# Refining a nanobody against a DUF411 domain-containing protein

The starting design was a nanobody (VHH) modelled against a DUF411 domain-containing protein, with all three CDR loops touching the target. Every structure and binding change described here came from computation, and none was measured.

Target sequence: MINKYLKIAVVMLLSPAFANANEHNHADNHDVTPLELIVYKTPTCGCCKKWITHIEDKGIVAHSKDFRNIGNIKTKYGIKPNYRSCHTAVSRNGFAFEGHIPAKFIQQFLSEEHPNAIGLSVPAMPVGSPGMEVDDRFMPYNVLILFKDGTSKVYAKVKTYEEQF

Starting nanobody: EVQLVESGGGLVQTGDSLRLSCAASGSIFSRYPTAWFRQAPGKQRELVARVLATGTTIYADFAKVRFTISRDTAKQTVYLQMSSLRPEDTAVYYCAVDFFLDDYWGQGTQVTVSS

Folding the sequences together gives this model.
Amino acid sequence: MINKYLKIAVVMLLSPAFANANEHNHADNHDVTPLELIVYKTPTCGCCKKWITHIEDKGIVAHSKDFRNIGNIKTKYGIKPNYRSCHTAVSRNGFAFEGHIPAKFIQQFLSEEHPNAIGLSVPAMPVGSPGMEVDDRFMPYNVLILFKDGTSKVYAKVKTYEEQF
Amino acid sequence: EVQLVESGGGLVQTGDSLRLSCAASGSIFSRYPTAWFRQAPGKQRELVARVLATGTTIYADFAKVRFTISRDTAKQTVYLQMSSLRPEDTAVYYCAVDFFLDDYWGQGTQVTVSS
Repeated sequence: MINKYLKIAVVMLLSPAFANANEHNHADNHDVTPLELIVYKTPTCGCCKKWITHIEDKGIVAHSKDFRNIGNIKTKYGIKPNYRSCHTAVSRNGFAFEGHIPAKFIQQFLSEEHPNAIGLSVPAMPVGSPGMEVDDRFMPYNVLILFKDGTSKVYAKVKTYEEQF
Repeated sequence: EVQLVESGGGLVQTGDSLRLSCAASGSIFSRYPTAWFRQAPGKQRELVARVLATGTTIYADFAKVRFTISRDTAKQTVYLQMSSLRPEDTAVYYCAVDFFLDDYWGQGTQVTVSS
């Protein structure tokens, strides 16, 4: 049985005798599967498309799903109105990434353990965030970590355009 | 193709306990978030409990005290242990898997709690 959503099989270099040579590395390289996100957006969201380009440039595989209204998706993932943005990305293990979050923080978050967390948010659409570039303008903003009890904390402060990369 | 089969529903009395099971074909529950939802007659489907792939559990407010979601990855089964059942818990209970690109739902199992 082939799973439609099957992750990329990691090819191992240890032995040609392995039928699915998927395993062992000689350099401690462990199951390096590309991060995949589903990105829920409206069909006409230009800044969402630009954000997708940003995360793809950083090695994330994006699967967009277009709906006329994604408010129900935000509610399903527990994202309260004051943390919302134009798009909602979700990881395979169920975390939500709301808005124009720099890819490096998504990758960092997923490599860490965050009890009771539901994900990250950059509320609204700060000018200069990934996908929201307007000339050379930049509005400093915070990346928030969201918790299942509805609280949040600052996960990272983004003070300059360059800190997003 | 993934199949989800709920079982364990039935008619019970107020105060009783029930354990719902959701069995999957294949190695699903250690890899994907899973949830129980319920739908009472005339009402919208609502979340009961969710377990992320990481094992983090999330409960609706009405379920926090009386219900427990758990999983047995060796048996590819997710459970909903319900205790202190009340008539308002009467509903069809659905197992759902967030299969990443698609949501997949079981057929549901009826729970009826009599006075």

Numbering runs sequentially along each chain and follows no antibody scheme.

The binder's CDR1 and CDR2 lay along the target's Arg92 to Phe95, where a loop runs into a strand, and the binder's Ala53 made a backbone-to-backbone hydrogen bond with target Asn93. In CDR3, Phe100 and Leu101 covered a strand surface that included target Ile38 and His63. At a nearby target helix, the binder's Asp98 hydrogen-bonded to Tyr77 and its Asp103 formed a salt bridge with Lys76.

Each mutant carried one edit to the binder and was compared with the working design, meaning the best one up to that point.

## 1. Phe99Gln

Phe99, in CDR3, had no consistent contact with the target. Replacing it with polar glutamine was predicted to weaken binding. The mutant had no reliable pose, so contacts could not explain the loss, though a hydrophobic residue here may help support the loop. The edit was dropped.

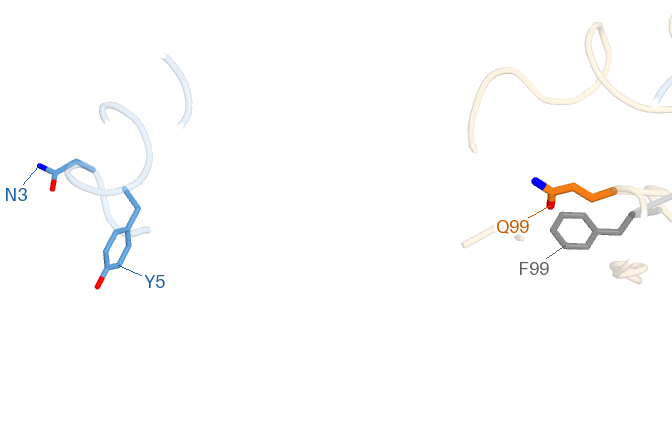
Phe99Gln near target Asn3 and Tyr5, with the old side chain gray, the new one orange and target residues blue. Throughout, dashed lines are the polar contacts of just the one model drawn; the text counts only contacts that most of the models share.

## 2. Phe99Leu

The same phenylalanine, still without a lasting target contact, became leucine. Computed binding went up, and this mutant became the working design. Leu99 only grazed target Arg92, while the binder's Ile58 gained packing against target Tyr77. The benefit may have been indirect, with a smaller but still hydrophobic side chain letting the binder settle differently.

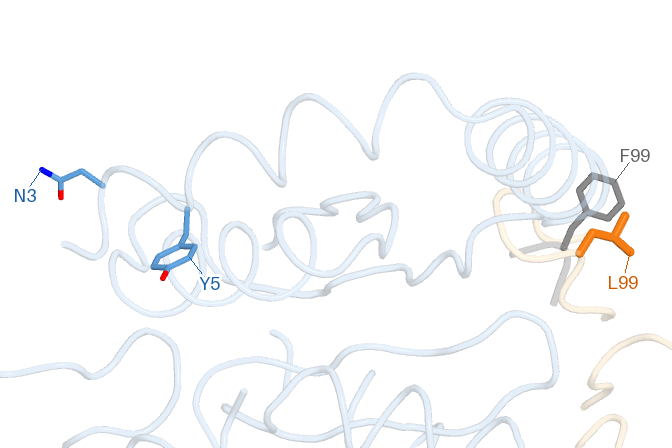
Phe99Leu beside target Asn3 and Tyr5.

## 3. Ala53Arg

Ala53 in CDR2 rested against target Asn93 and shared a backbone hydrogen bond with it. Arginine was predicted to be very damaging and was rejected. No dependable pose emerged. A long, charged side chain probably fitted poorly where the two backbones came so close.

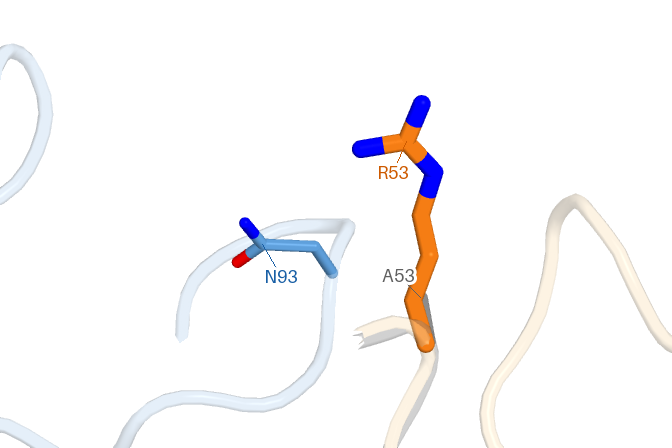
Ala53Arg and target Asn93, with the mutant overlaid on the earlier design's pose.

## 4. Pro33Gly

Pro33 in CDR1 also leaned on target Asn93. With glycine there, computed binding fell sharply, and proline stayed. The mutant could not be placed with confidence. Glycine removes both the ring's packing surface and its restraint on the backbone, and either loss could have mattered.

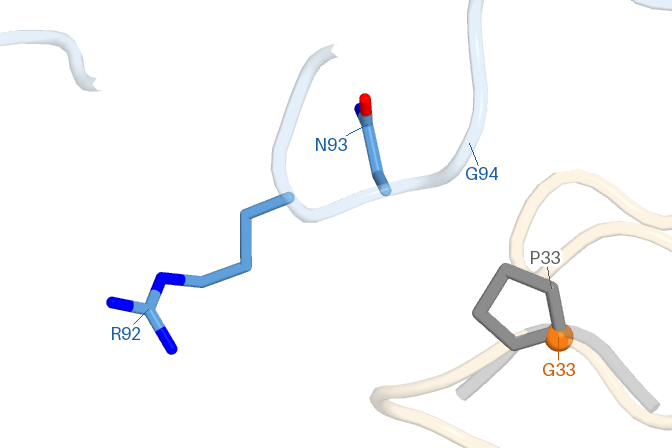
Pro33Gly with target Arg92, Asn93 and Gly94.

## 5. Thr56Ala

Thr56 in CDR2 touched two target loop residues, Asn116 and Lys148. Trimming it to alanine was predicted to weaken binding greatly, so it was left unchanged. The pose became uncertain, which suggested that threonine's hydroxyl, its methyl group or both helped seat this edge of CDR2.

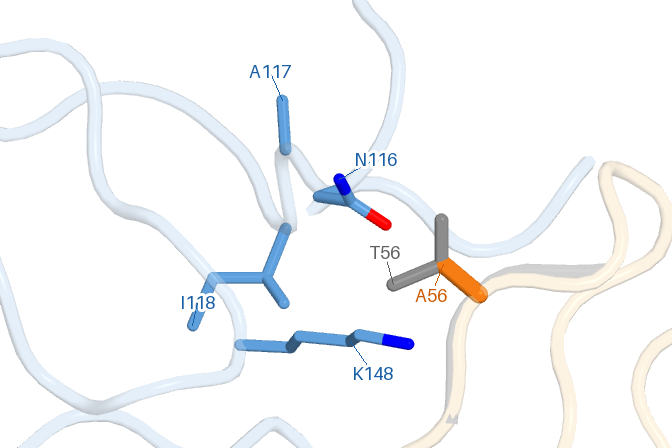
Thr56Ala overlaid on the earlier pose, with target Asn116, Ala117, Ile118 and Lys148.

## 6. Leu52Phe

Leu52 in CDR2 lay against the target strand at Gly94 and Phe95. Phenylalanine was predicted to be very harmful and was discarded. The mutant found no convincing pose. Target Gly94 has no side chain and allows a close approach, so a rigid aromatic ring may have been too bulky for the space.

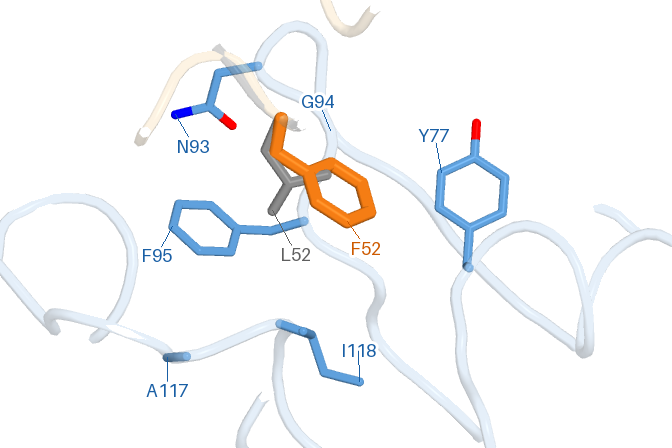
Leu52Phe overlaid on the earlier pose, among target Tyr77, Asn93, Gly94, Phe95, Ala117 and Ile118.

## 7. Pro33Gln

Pro33, the CDR1 contact with target Asn93, was changed to glutamine. Computed binding dropped steeply, and the edit was not kept. There was no trustworthy pose to inspect. Since both glycine and a longer polar residue fared badly, proline's compact, rigid ring seemed to be what suited this spot.

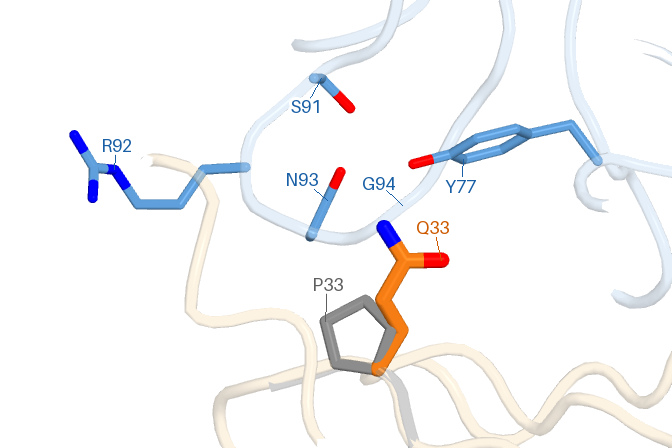
Pro33Gln overlaid on the earlier pose, with target Tyr77, Ser91, Arg92, Asn93 and Gly94.

## 8. Leu52Val

Leu52, resting on target Gly94 and Phe95, was shortened to valine. This was predicted to be highly damaging, and leucine remained. The placement of the mutant was unreliable. Valine may have been too short to fill the contact, which, alongside the phenylalanine result, pointed to a narrow size preference.

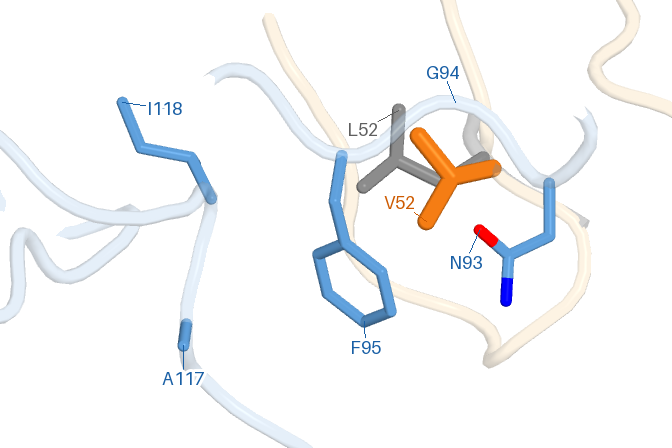
Leu52Val near target Asn93, Gly94, Phe95, Ala117 and Ile118.

## 9. Ala53Gly

Ala53, which paired its backbone with target Asn93 and packed against it, lost its methyl group. Computed binding went down a long way, so alanine was retained. No clear pose resulted. Glycine can still form backbone hydrogen bonds, so lost packing or a floppier loop was the likelier cause.

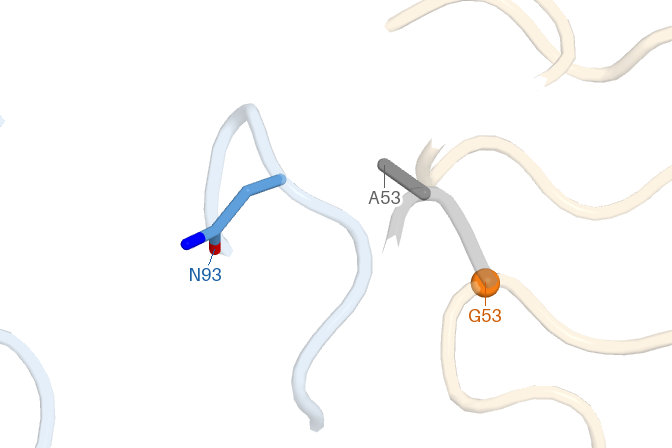
Ala53Gly next to target Asn93.

## 10. Leu52Ile

Leu52, on target Gly94 and Phe95, was exchanged for its isomer isoleucine. The edit was predicted to strengthen binding greatly and joined Phe99Leu in the working design.

Ile52 touched the same two residues, but the binder's Thr56 now packed against target Ala117 and hydrogen-bonded to its backbone. Isoleucine keeps leucine's volume while branching nearer the backbone, and that shape may have positioned CDR2 better. Branching alone was evidently not enough, because valine has it too.

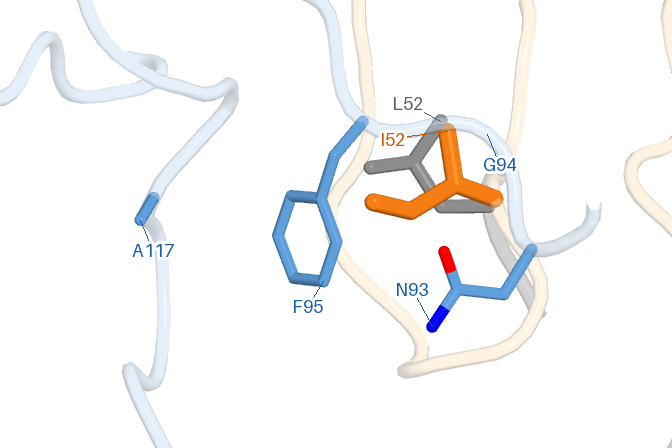
Leu52Ile with target Asn93, Gly94, Phe95 and Ala117, the old binder overlaid on the new pose.

## 11. Tyr104Gln

Tyr104 in CDR3 lay against Asn3 and Lys4, near the start of the target chain. Glutamine was predicted to be tolerated but offered no gain, so tyrosine stayed. Gln104 held no consistent target contact, implying that the tyrosine's packing had contributed little.

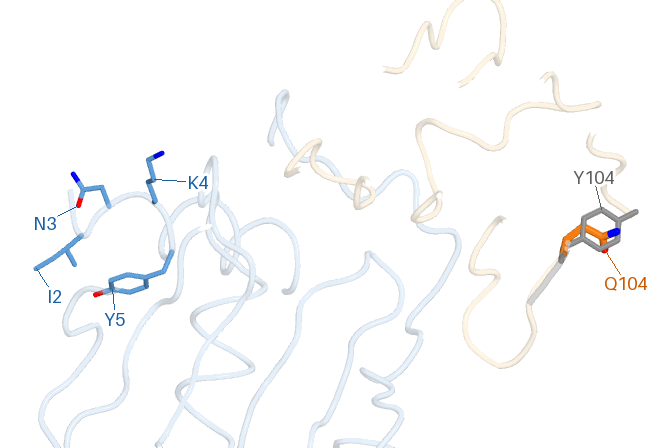
Tyr104Gln with target Ile2, Asn3, Lys4 and Tyr5.

## 12. Ala53Val

Ala53, still packed on target Asn93 and bonded to its backbone, was enlarged to valine. The change was predicted to be advantageous and was carried forward. Val53 preserved both interactions and gained no new partner. A compact branched side chain may have packed more fully and steadied the loop, without glycine's flexibility or arginine's length and charge.

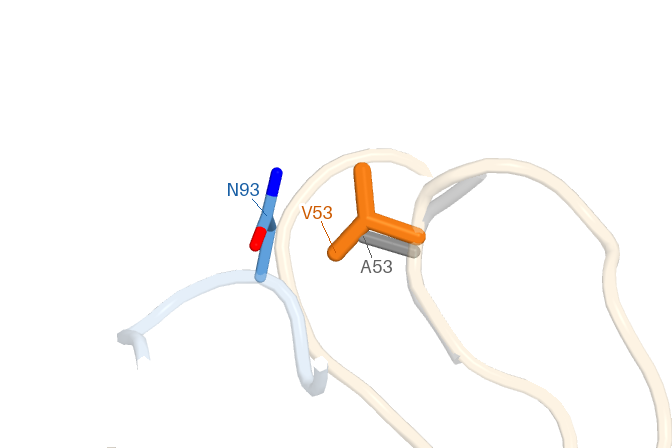
Ala53Val beside target Asn93.

## 13. Asp103Glu

Asp103 in CDR3 by now only brushed target Lys76, its original salt-bridge partner. Lengthening it to glutamate left computed binding about level, and the edit was not adopted. Glu103 restored the salt bridge, but the binder's Leu101 lost its backbone hydrogen bond to target Lys65. The gain and loss may have cancelled.

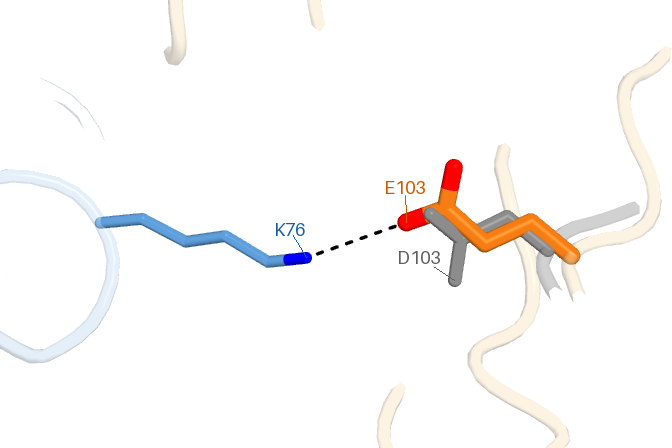
Asp103Glu and target Lys76.

## 14. Thr34Ser

Thr34 in CDR1 made no regular contact with the target. Serine was predicted to be harmless, though no better, and the working design stood. Ser34 likewise stayed clear of the target. The binder's Arg50 lost a hydrogen bond to target Tyr77, suggesting that this bond was not decisive by itself.

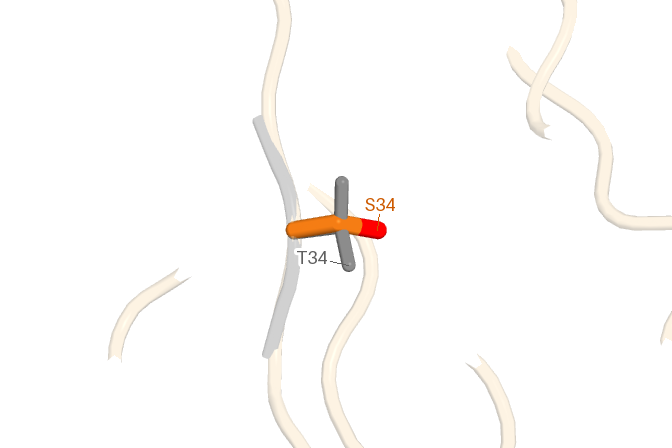
Thr34Ser, with no target residue close enough to be drawn.

## 15. Asp102Met

Asp102 in CDR3 had no stable partner on the target. Swapping it for methionine made little difference to computed binding, and aspartate was kept. Met102 found no partner either, so exchanging a charge for a hydrophobic chain probably had little to act on.

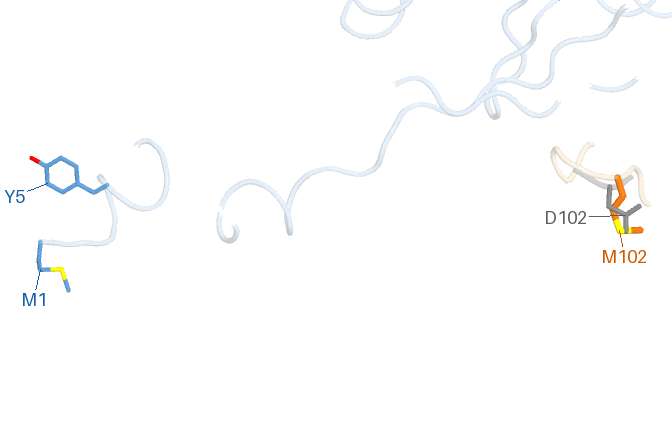
Asp102Met near target Met1 and Tyr5.

## 16. Thr54Ser

Thr54 in CDR2 packed against target Phe95. Serine was predicted to be neutral and was not taken up. Ser54 scarcely reached Phe95, and the binder's pose shifted. The lost methyl contact may have been minor, or the shift may have compensated for it.

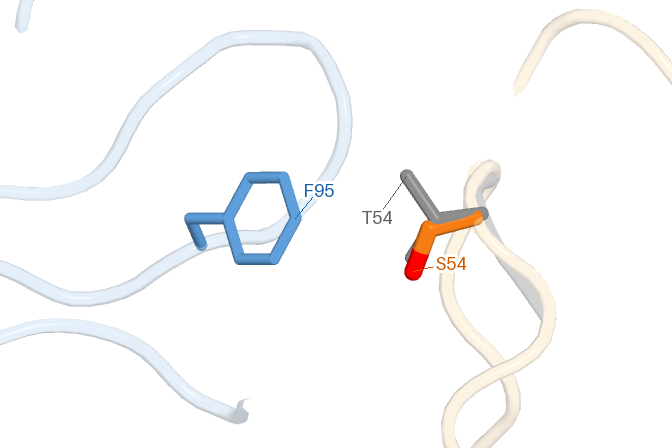
Thr54Ser and target Phe95, with the old binder overlaid on the new pose.

## The final design and what the target wants

The best design overall carried Leu52Ile + Ala53Val + Phe99Leu. It was predicted to bind far more strongly than the start, with a confidently modelled interface.

Final nanobody: EVQLVESGGGLVQTGDSLRLSCAASGSIFSRYPTAWFRQAPGKQRELVARVIVTGTTIYADFAKVRFTISRDTAKQTVYLQMSSLRPEDTAVYYCAVDLFLDDYWGQGTQVTVSS

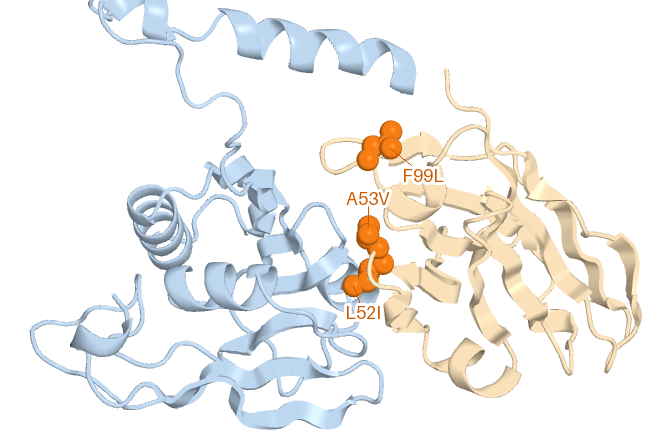
The whole final complex, with the target pale blue, the binder pale orange and side chains that differ from the start as orange spheres.

The predictions favored a close fit along target Asn93, Gly94 and Phe95. On the binder, that meant rigid proline at 33, isoleucine at 52 and compact valine at 53, with the backbone hydrogen bond to target Asn93 intact. They also favored threonine at 56, whose hydrogen bond to target Ala117 accompanied the large gain from Leu52Ile. At 99 they preferred leucine, although it hardly met the target.

Other binder residues supported the final interface but were never edited, so their requirements remained untested. Hydrophobic Phe100 and Leu101 covered the strand surface around target Ile38, Ile58 packed on target Tyr77 and Ile118, and Arg50 and Asp98 hydrogen-bonded to target Tyr77. In the framework, Leu47 touched target Lys76 and Asp61 formed a salt bridge with target Lys80.

The models argued against glycine at 33 or 53, glutamine at 33 or 99, arginine at 53, alanine at 56, and a larger or smaller side chain at 52. The substitutions tried at 34, 54, 102, 103 and 104 barely moved computed binding, even when one restored a salt bridge. Overall, the predictions favored small adjustments to hydrophobic shape, especially where CDR2 met the target's strand.